User: The target is a bacterial ACT domain-containing protein.

Target sequence: MPRGNMIFFTNDDKPGVIGGIGTVLGKCNVNIAGMHLGRERQGGRALALLLVDDPVRTEVIEQVRKLANILSAKVVRV

Starting nanobody, numbered sequentially: QVQLQESGGGLVQAGGSLRLSCAASGQTDSIDLIGWFRQAPGKEREFVALISLGFDFTYYADSVQGRFTISRDNAETTVYLQMNSLKPEDTAVYYCAAVEFDPDKIYVEFDYWGQGTQVTVSS

Computed backbone of the complex, before any changes:
Amino acid sequence: MPRGNMIFFTNDDKPGVIGGIGTVLGKCNVNIAGMHLGRERQGGRALALLLVDDPVRTEVIEQVRKLANILSAKVVRV
Amino acid sequence: QVQLQESGGGLVQAGGSLRLSCAASGQTDSIDLIGWFRQAPGKEREFVALISLGFDFTYYADSVQGRFTISRDNAETTVYLQMNSLKPEDTAVYYCAAVEFDPDKIYVEFDYWGQGTQVTVSS
């Protein structure tokens, strides 16, 4: 069972996008318990699921949403 | 309005297999995530697996990884859970659930739930 929240990101599948997300989360001291990646069935976009230990503040998600090539970022409560 | 209906539950011996179905109907255009959850007597509901309808993406709880497979029908909004190598601890009511994505919201939940289907694994 996942602990904490699931964070879903969708993005253009370009070099450096996942690294940018990691940098924002690292600067905000978000501990990532797991990461899983997928691709759009048709369209060349990507999805990332991040499992985090603690609830992520809205400000952190807003910073991720501002990164280049990020199309959406959402917290799904399980 | 979205309606979810599970089917395929039943009684099976340990080591056996079952396939559950989750049929979604109604206004399903904004549904992107469908998941399976289960609840055993006296326990809290727990996450089993999820699938994104728009992406080639699935994710599984550790307890079912490698034994269960979530998939979908390309032509319809029907999601399947193939359960192999079943164990008595897999005994539970299984529920499918869906998230309606609102592009402006940061926090979303599984708001739509089916009524559940019983899976019983005997030793």

Expert: All structures and outcomes here are computed predictions, with nothing measured in a lab.

User: The first mutant puts aspartate in place of Gly54 and glutamate in place of Asp56, in CDR2. Gly54 grazes the target's Glu40 and Arg41, while Asp56 hydrogen-bonds to Arg39, backbone to backbone. What happens to recognition?

Expert: Predicted recognition improves, making this the parent sequence. Asp54 still only grazes the target, while Glu56 keeps the backbone bond and also lies against Arg41. Acids may suit this arginine-bearing loop, but neither swap can take the credit alone.

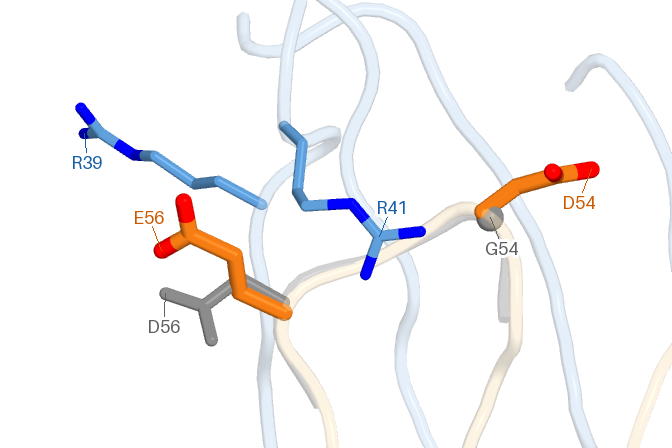
Asp54 and Glu56 near target Arg39 and Arg41, with old side chains gray, new ones orange and target residues blue. Throughout, dashed lines are the polar contacts of just the one model drawn; only those that persist from model to model count as bonds in the text.

User: Leu53 brushes the target's Arg41. Does tyrosine in its place improve or spoil binding?

Expert: Neither, by the prediction, so the parent stays. Tyr53 makes a backbone hydrogen bond to Arg41, which probably needs no particular side chain.

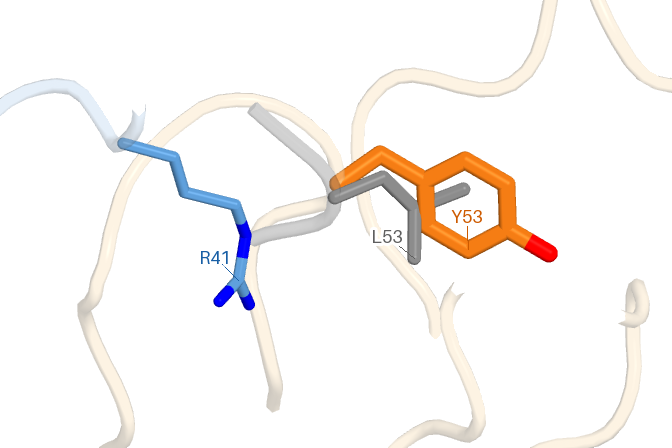
Tyrosine in place of Leu53, beside target Arg41.

User: Phe57 rests on the target's Phe8, His36, Leu37, Gly38, Leu47 and Leu49. Which way does affinity move with leucine in its place?

Expert: Upward, in the model, and this becomes the parent. Leu57 gives up Phe8 and Gly38, while the binder's Ser52 and Phe55 gain backbone hydrogen bonds to Arg41. A smaller hydrophobic side chain may let CDR2 settle more snugly.

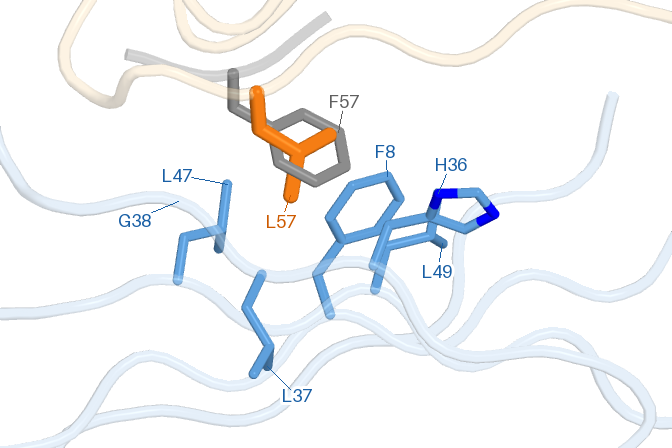
Leucine in place of Phe57, among target Phe8, His36, Leu37, Leu47 and Leu49.

User: Glu56 bonds to the target's Arg39 backbone and leans on Arg41. True or false: glutamine in its place costs binding.

Expert: True, predicted binding drops, so glutamate stays. Gln56 keeps the backbone bond but loses Arg41. The two side chains are similar in size, suggesting that the negative charge matters.

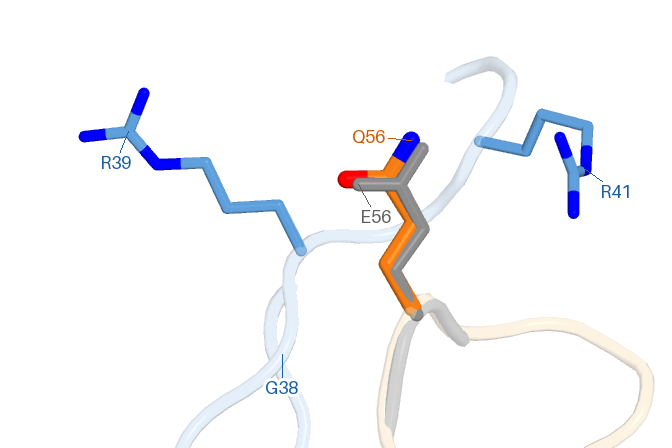
Glutamine in place of Glu56, near target Arg39 and Arg41.

User: In CDR3, Lys105 lightly touches the target's Arg65, Ala73 and Lys74. How does glutamate in its place stack up against the parent?

Expert: Roughly level in predicted binding, so it isn't kept. Glu105 makes a backbone hydrogen bond to Lys74, while the binder's Asp32 loses its salt bridge to that lysine. Gains and losses may cancel.

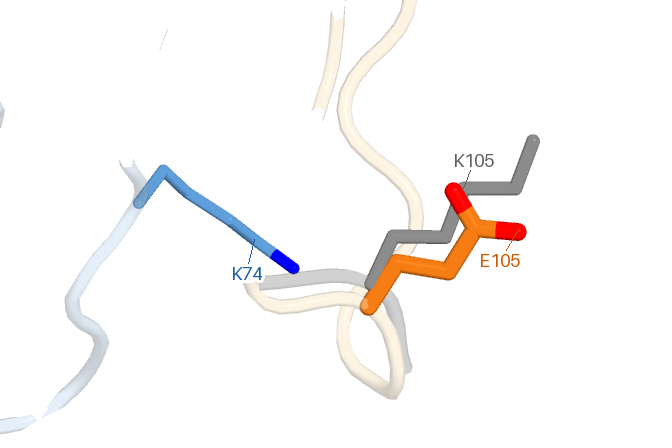
Glutamate in place of Lys105, beside target Lys74.

User: Ile106 sits against the target's Ile61 and Arg65 and pairs with Val75's backbone. Is valine in its place better, worse or a tie?

Expert: A predicted tie, leaving the parent unchanged. Val106 preserves all those contacts, so isoleucine's extra carbon seems dispensable.

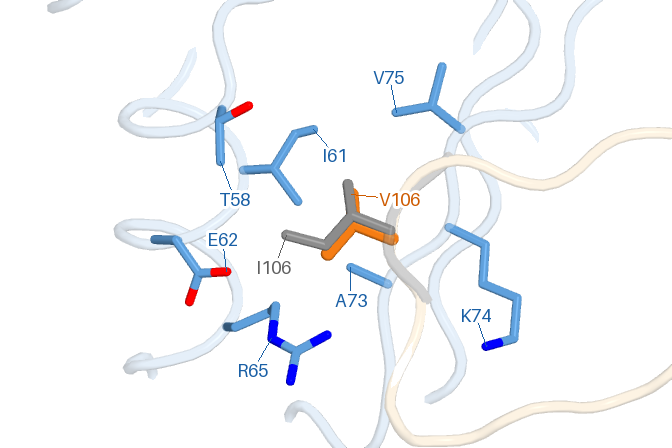
Valine in place of Ile106, near target Ile61, Arg65 and Val75.

User: Phe55 nestles among the target's Thr10, Arg39, Glu40, Arg45, Ala46 and Leu47, with a backbone hydrogen bond to Arg41. How does tryptophan in its place affect recognition?

Expert: Predicted recognition suffers badly. Trp55 loses the Arg39 contact and the Arg41 bond, and the binder's Ser52 also lets go of Arg41. The double ring is probably too large for this niche.

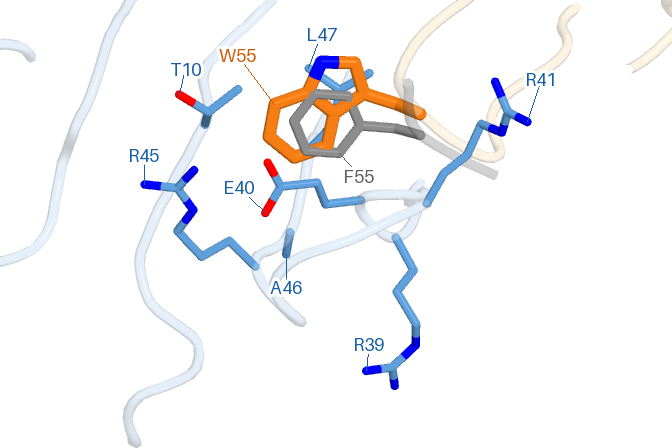
Tryptophan in place of Phe55, among target Thr10, Arg39, Glu40, Arg41 and Leu47.

User: Val99 scarcely reaches the target's Val76. Does leucine in its place help or harm binding?

Expert: It is predicted to help, and joins the parent sequence. Leu99 rests on Val76, and the binder's Phe101 gains contact with Phe8 and Lys74, though some contacts elsewhere go. The longer side chain plausibly fills a hydrophobic gap.

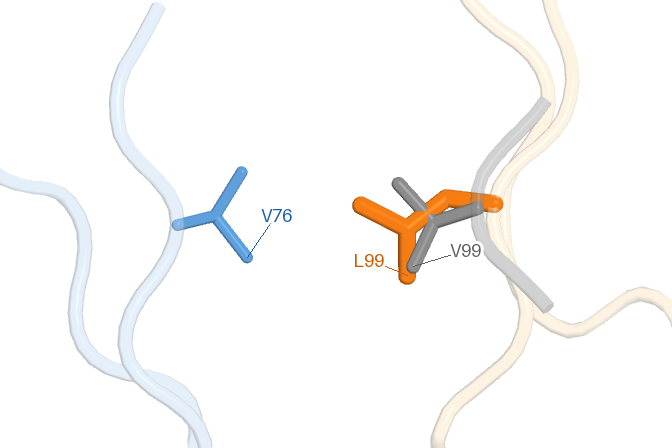
Leucine in place of Val99, beside target Val76.

User: Val108 touches the target's Lys74 and pairs with Val75's backbone. Where does affinity go with tyrosine in its place?

Expert: Predicted affinity falls. Tyr108 adds contact with Val76 and a backbone bond to Arg77, but the binder's Asp102 and Lys105 lose their backbone hydrogen bonds to Lys74. The ring may displace that part of CDR3.

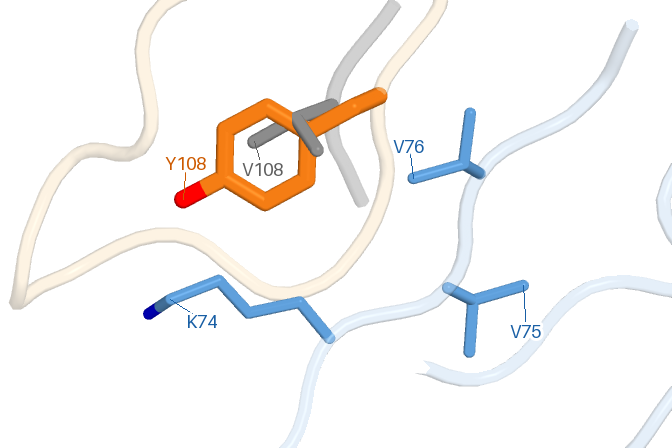
Tyrosine in place of Val108, along target Lys74, Val75 and Val76.

User: Lys105 now has a backbone hydrogen bond to the target's Lys74, while Tyr107 hydrogen-bonds to Thr58 and lies on Val75. True or false: isoleucine in place of Lys105 with histidine in place of Tyr107 costs binding.

Expert: True, according to the prediction. Ile105 keeps its bond and His107 still touches Val75, but the Thr58 bond disappears. Histidine's shorter reach could be responsible, though the swaps aren't separated.

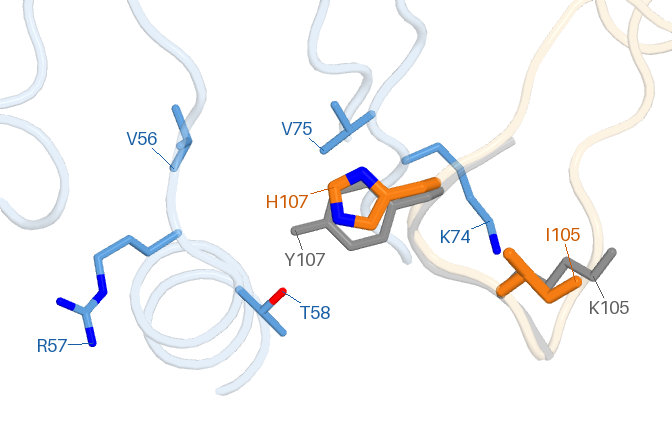
Isoleucine in place of Lys105 and histidine in place of Tyr107, near target Thr58, Lys74 and Val75.

User: Leu53 now makes a backbone hydrogen bond to the target's Arg41. How does isoleucine in its place compare with the parent?

Expert: About level in modelled binding, so leucine stays. Ile53 makes the same bond, and the side chain's branching appears unimportant.

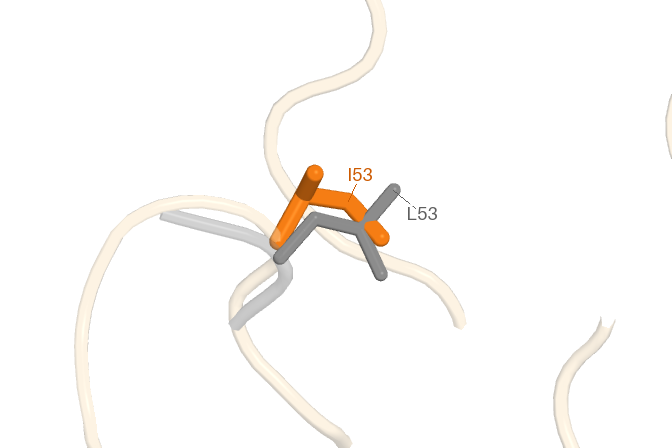
Isoleucine in place of Leu53, with no target residue close enough to draw.

User: Ser52 also has a backbone hydrogen bond to the target's Arg41. Tag threonine in its place: better, worse or tie.

Expert: Worse, as predicted binding goes. Thr52 trades that bond for contact with Leu47, while the binder's Leu57 loses Leu47 and Leu50 loses Phe8. The added methyl group may crowd its neighbours.

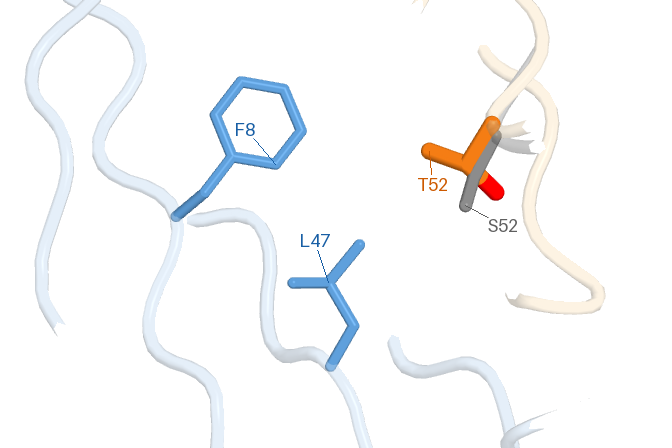
Threonine in place of Ser52, near target Phe8 and Leu47.

User: Asp54 now pairs with the backbone of the target's Arg41. What does tryptophan in its place do to recognition?

Expert: Computed recognition falls sharply. Trp54 finds no stable contact, and the binder's Ser52 and Leu53 lose their Arg41 bonds too. A bulky, uncharged ring probably unsettles this turn.

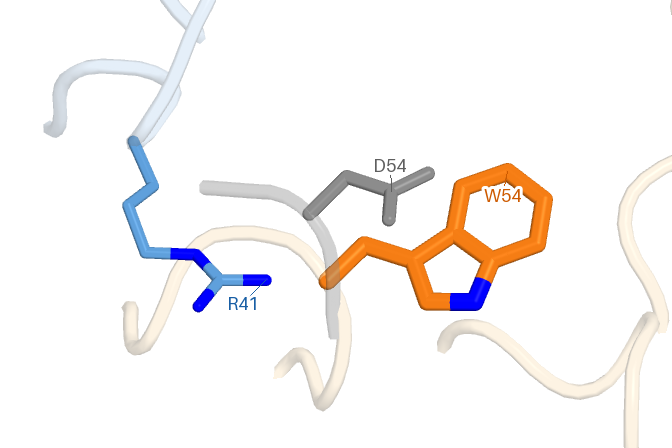
Tryptophan in place of Asp54, near target Arg41.

User: Tyr59 covers the target's Met6, His36, Leu49 and Leu51, and Phe101 touches Phe8 and Lys74. Does aspartate in place of Tyr59 with tryptophan in place of Phe101 improve or spoil binding?

Expert: The pair is predicted to spoil it severely. Trp101 keeps the same partners. Asp59 gains a salt bridge to Arg3 and a hydrogen bond to His36, but abandons Met6 and Leu51. Uncovering that hydrophobic patch is a plausible cause, although tryptophan may contribute.

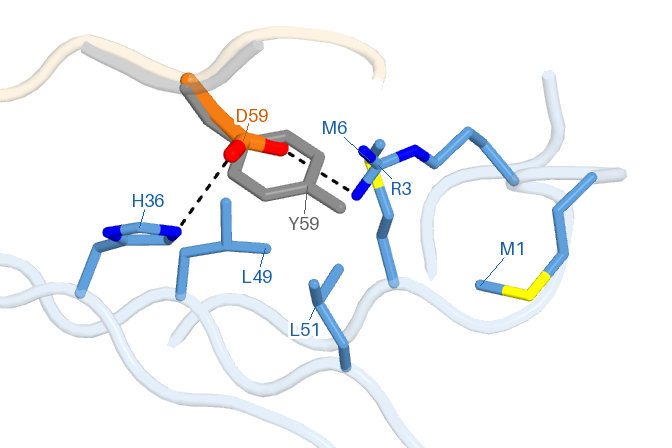
Aspartate in place of Tyr59, near target Arg3, Met6, His36, Leu49 and Leu51.

User: Leu53 bonds to the target's Arg41, and Leu99 rests on Val76. Which way does affinity move with aspartate in place of Leu53 and methionine in place of Leu99?

Expert: Steeply downward, in the model. Asp53 adds a salt bridge to Arg41 and Met99 additionally reaches Phe8, yet the binder's Ser52 and Phe55 lose their Arg41 bonds. CDR2 may be pulled out of position, but neither swap can be blamed alone.

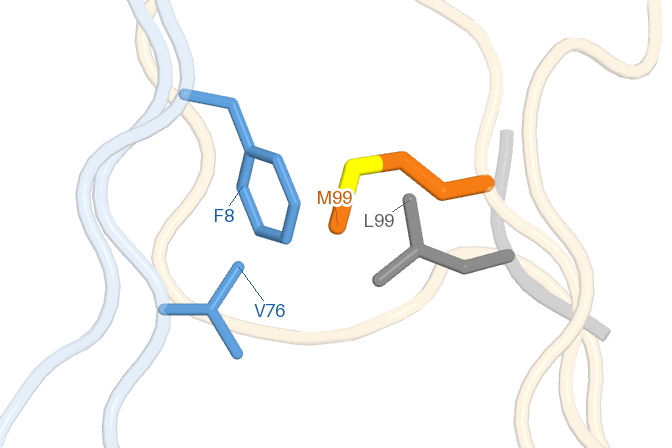
Methionine in place of Leu99, near target Phe8 and Val76.

User: Back to Asp54 and its backbone pairing with the target's Arg41. True or false: arginine in its place costs binding.

Expert: True, predicted binding weakens. Arg54 keeps the pairing, but the binder's Leu50 loses Phe8. A positive charge near the target's Arg41 and Arg45 is probably unwelcome; like tryptophan, arginine also adds bulk and removes the acid.

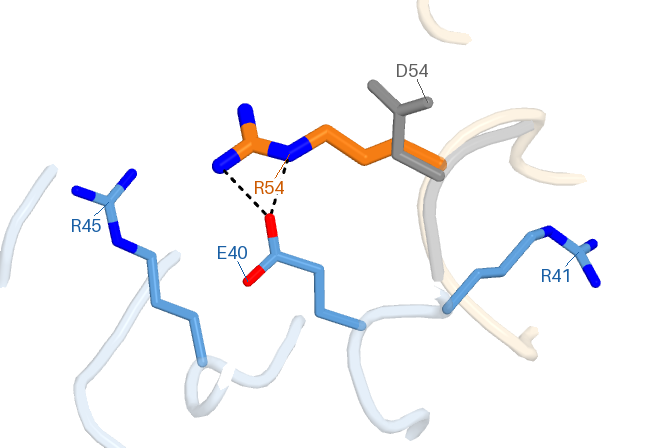
Arginine in place of Asp54, near target Glu40, Arg41 and Arg45.

User: Leu99 lies against the target's Val76. How does phenylalanine in its place stack up against the parent?

Expert: Far behind in predicted binding. Phe99 hardly touches Val76, and the binder's Phe47 and Leu57 lose Val78 and Leu49 respectively. The rigid ring probably cannot fit where leucine does.

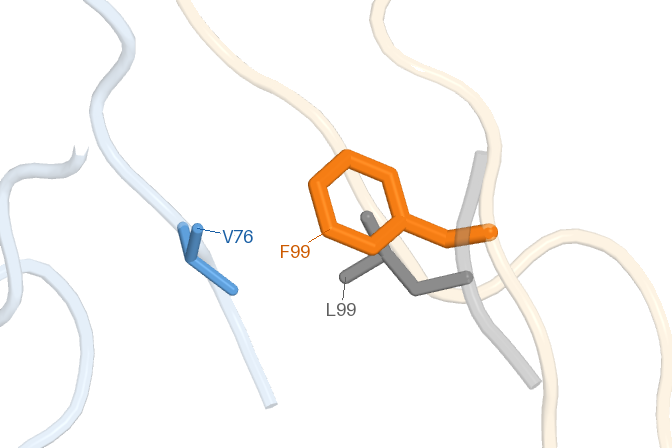
Phenylalanine in place of Leu99, near target Val76.

User: Leu33 in CDR1 touches the target's Phe8, and Ile51 skims Arg41. Is isoleucine in place of Leu33 with threonine in place of Ile51 better, worse or a tie?

Expert: The prediction is a tie, so the parent stands. Ile33 still touches Phe8 and Thr51 remains peripheral, which may explain why little changes.

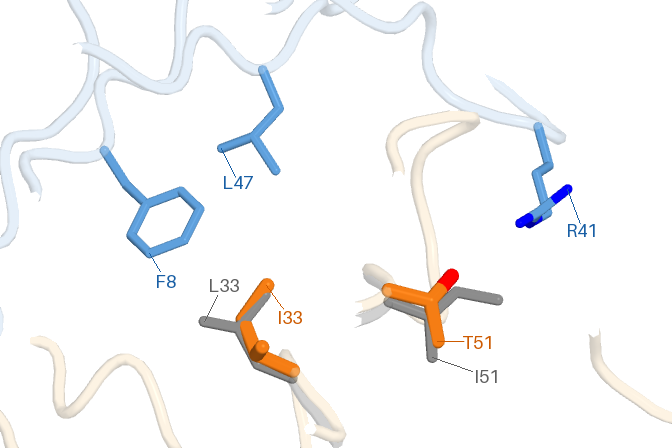
Isoleucine in place of Leu33 and threonine in place of Ile51, with target Phe8, Arg41 and Leu47.

User: Which design comes out best overall?

Expert: The one carrying Asp54, Glu56, Leu57 and Leu99. Its predicted binding is far better than the starting nanobody's, and its interface is modelled with confidence.

Final sequence: QVQLQESGGGLVQAGGSLRLSCAASGQTDSIDLIGWFRQAPGKEREFVALISLDFELTYYADSVQGRFTISRDNAETTVYLQMNSLKPEDTAVYYCAALEFDPDKIYVEFDYWGQGTQVTVSS

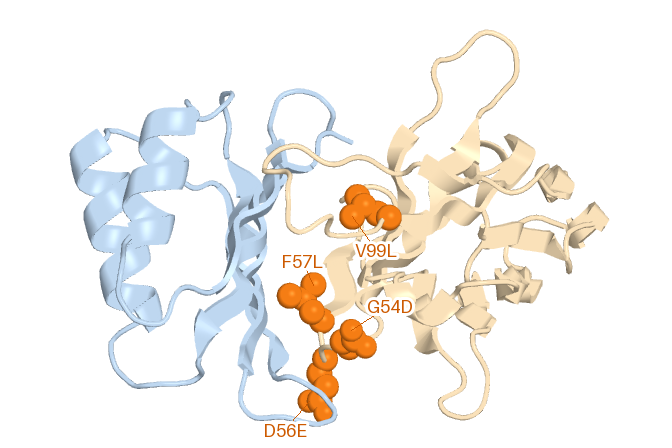
The final complex, with the target pale blue, the binder pale orange and the changed side chains as orange spheres.

User: What does this target want from a binder?

Expert: The predictions favor well-fitted hydrophobic side chains on its strands. That means leucine at binder position 57 against Leu47 and Leu49, leucine at 99 against Val76, and phenylalanine at 55 beside Thr10. Tyr59, covering Met6 and Leu51, also looks worth keeping, though it is changed only as part of a pair.

At the target's Arg39 to Arg41 loop, they favor backbone hydrogen bonds from binder positions 52 to 56, with a small serine at 52, aspartate at 54 and glutamate at 56. Along the target's Lys74 and Val75, they favor CDR3 backbone pairing, with isoleucine or valine at 106, valine at 108 and probably tyrosine at 107. Position 53 tolerates tyrosine or isoleucine, and 105 tolerates glutamate.

The predictions argue against tryptophan at 54 or 55, rings at 99 or 108, threonine at 52, arginine at 54 and losing the charge at 56. New contacts, even salt bridges, are no assurance of better predicted binding when existing packing or backbone bonds give way.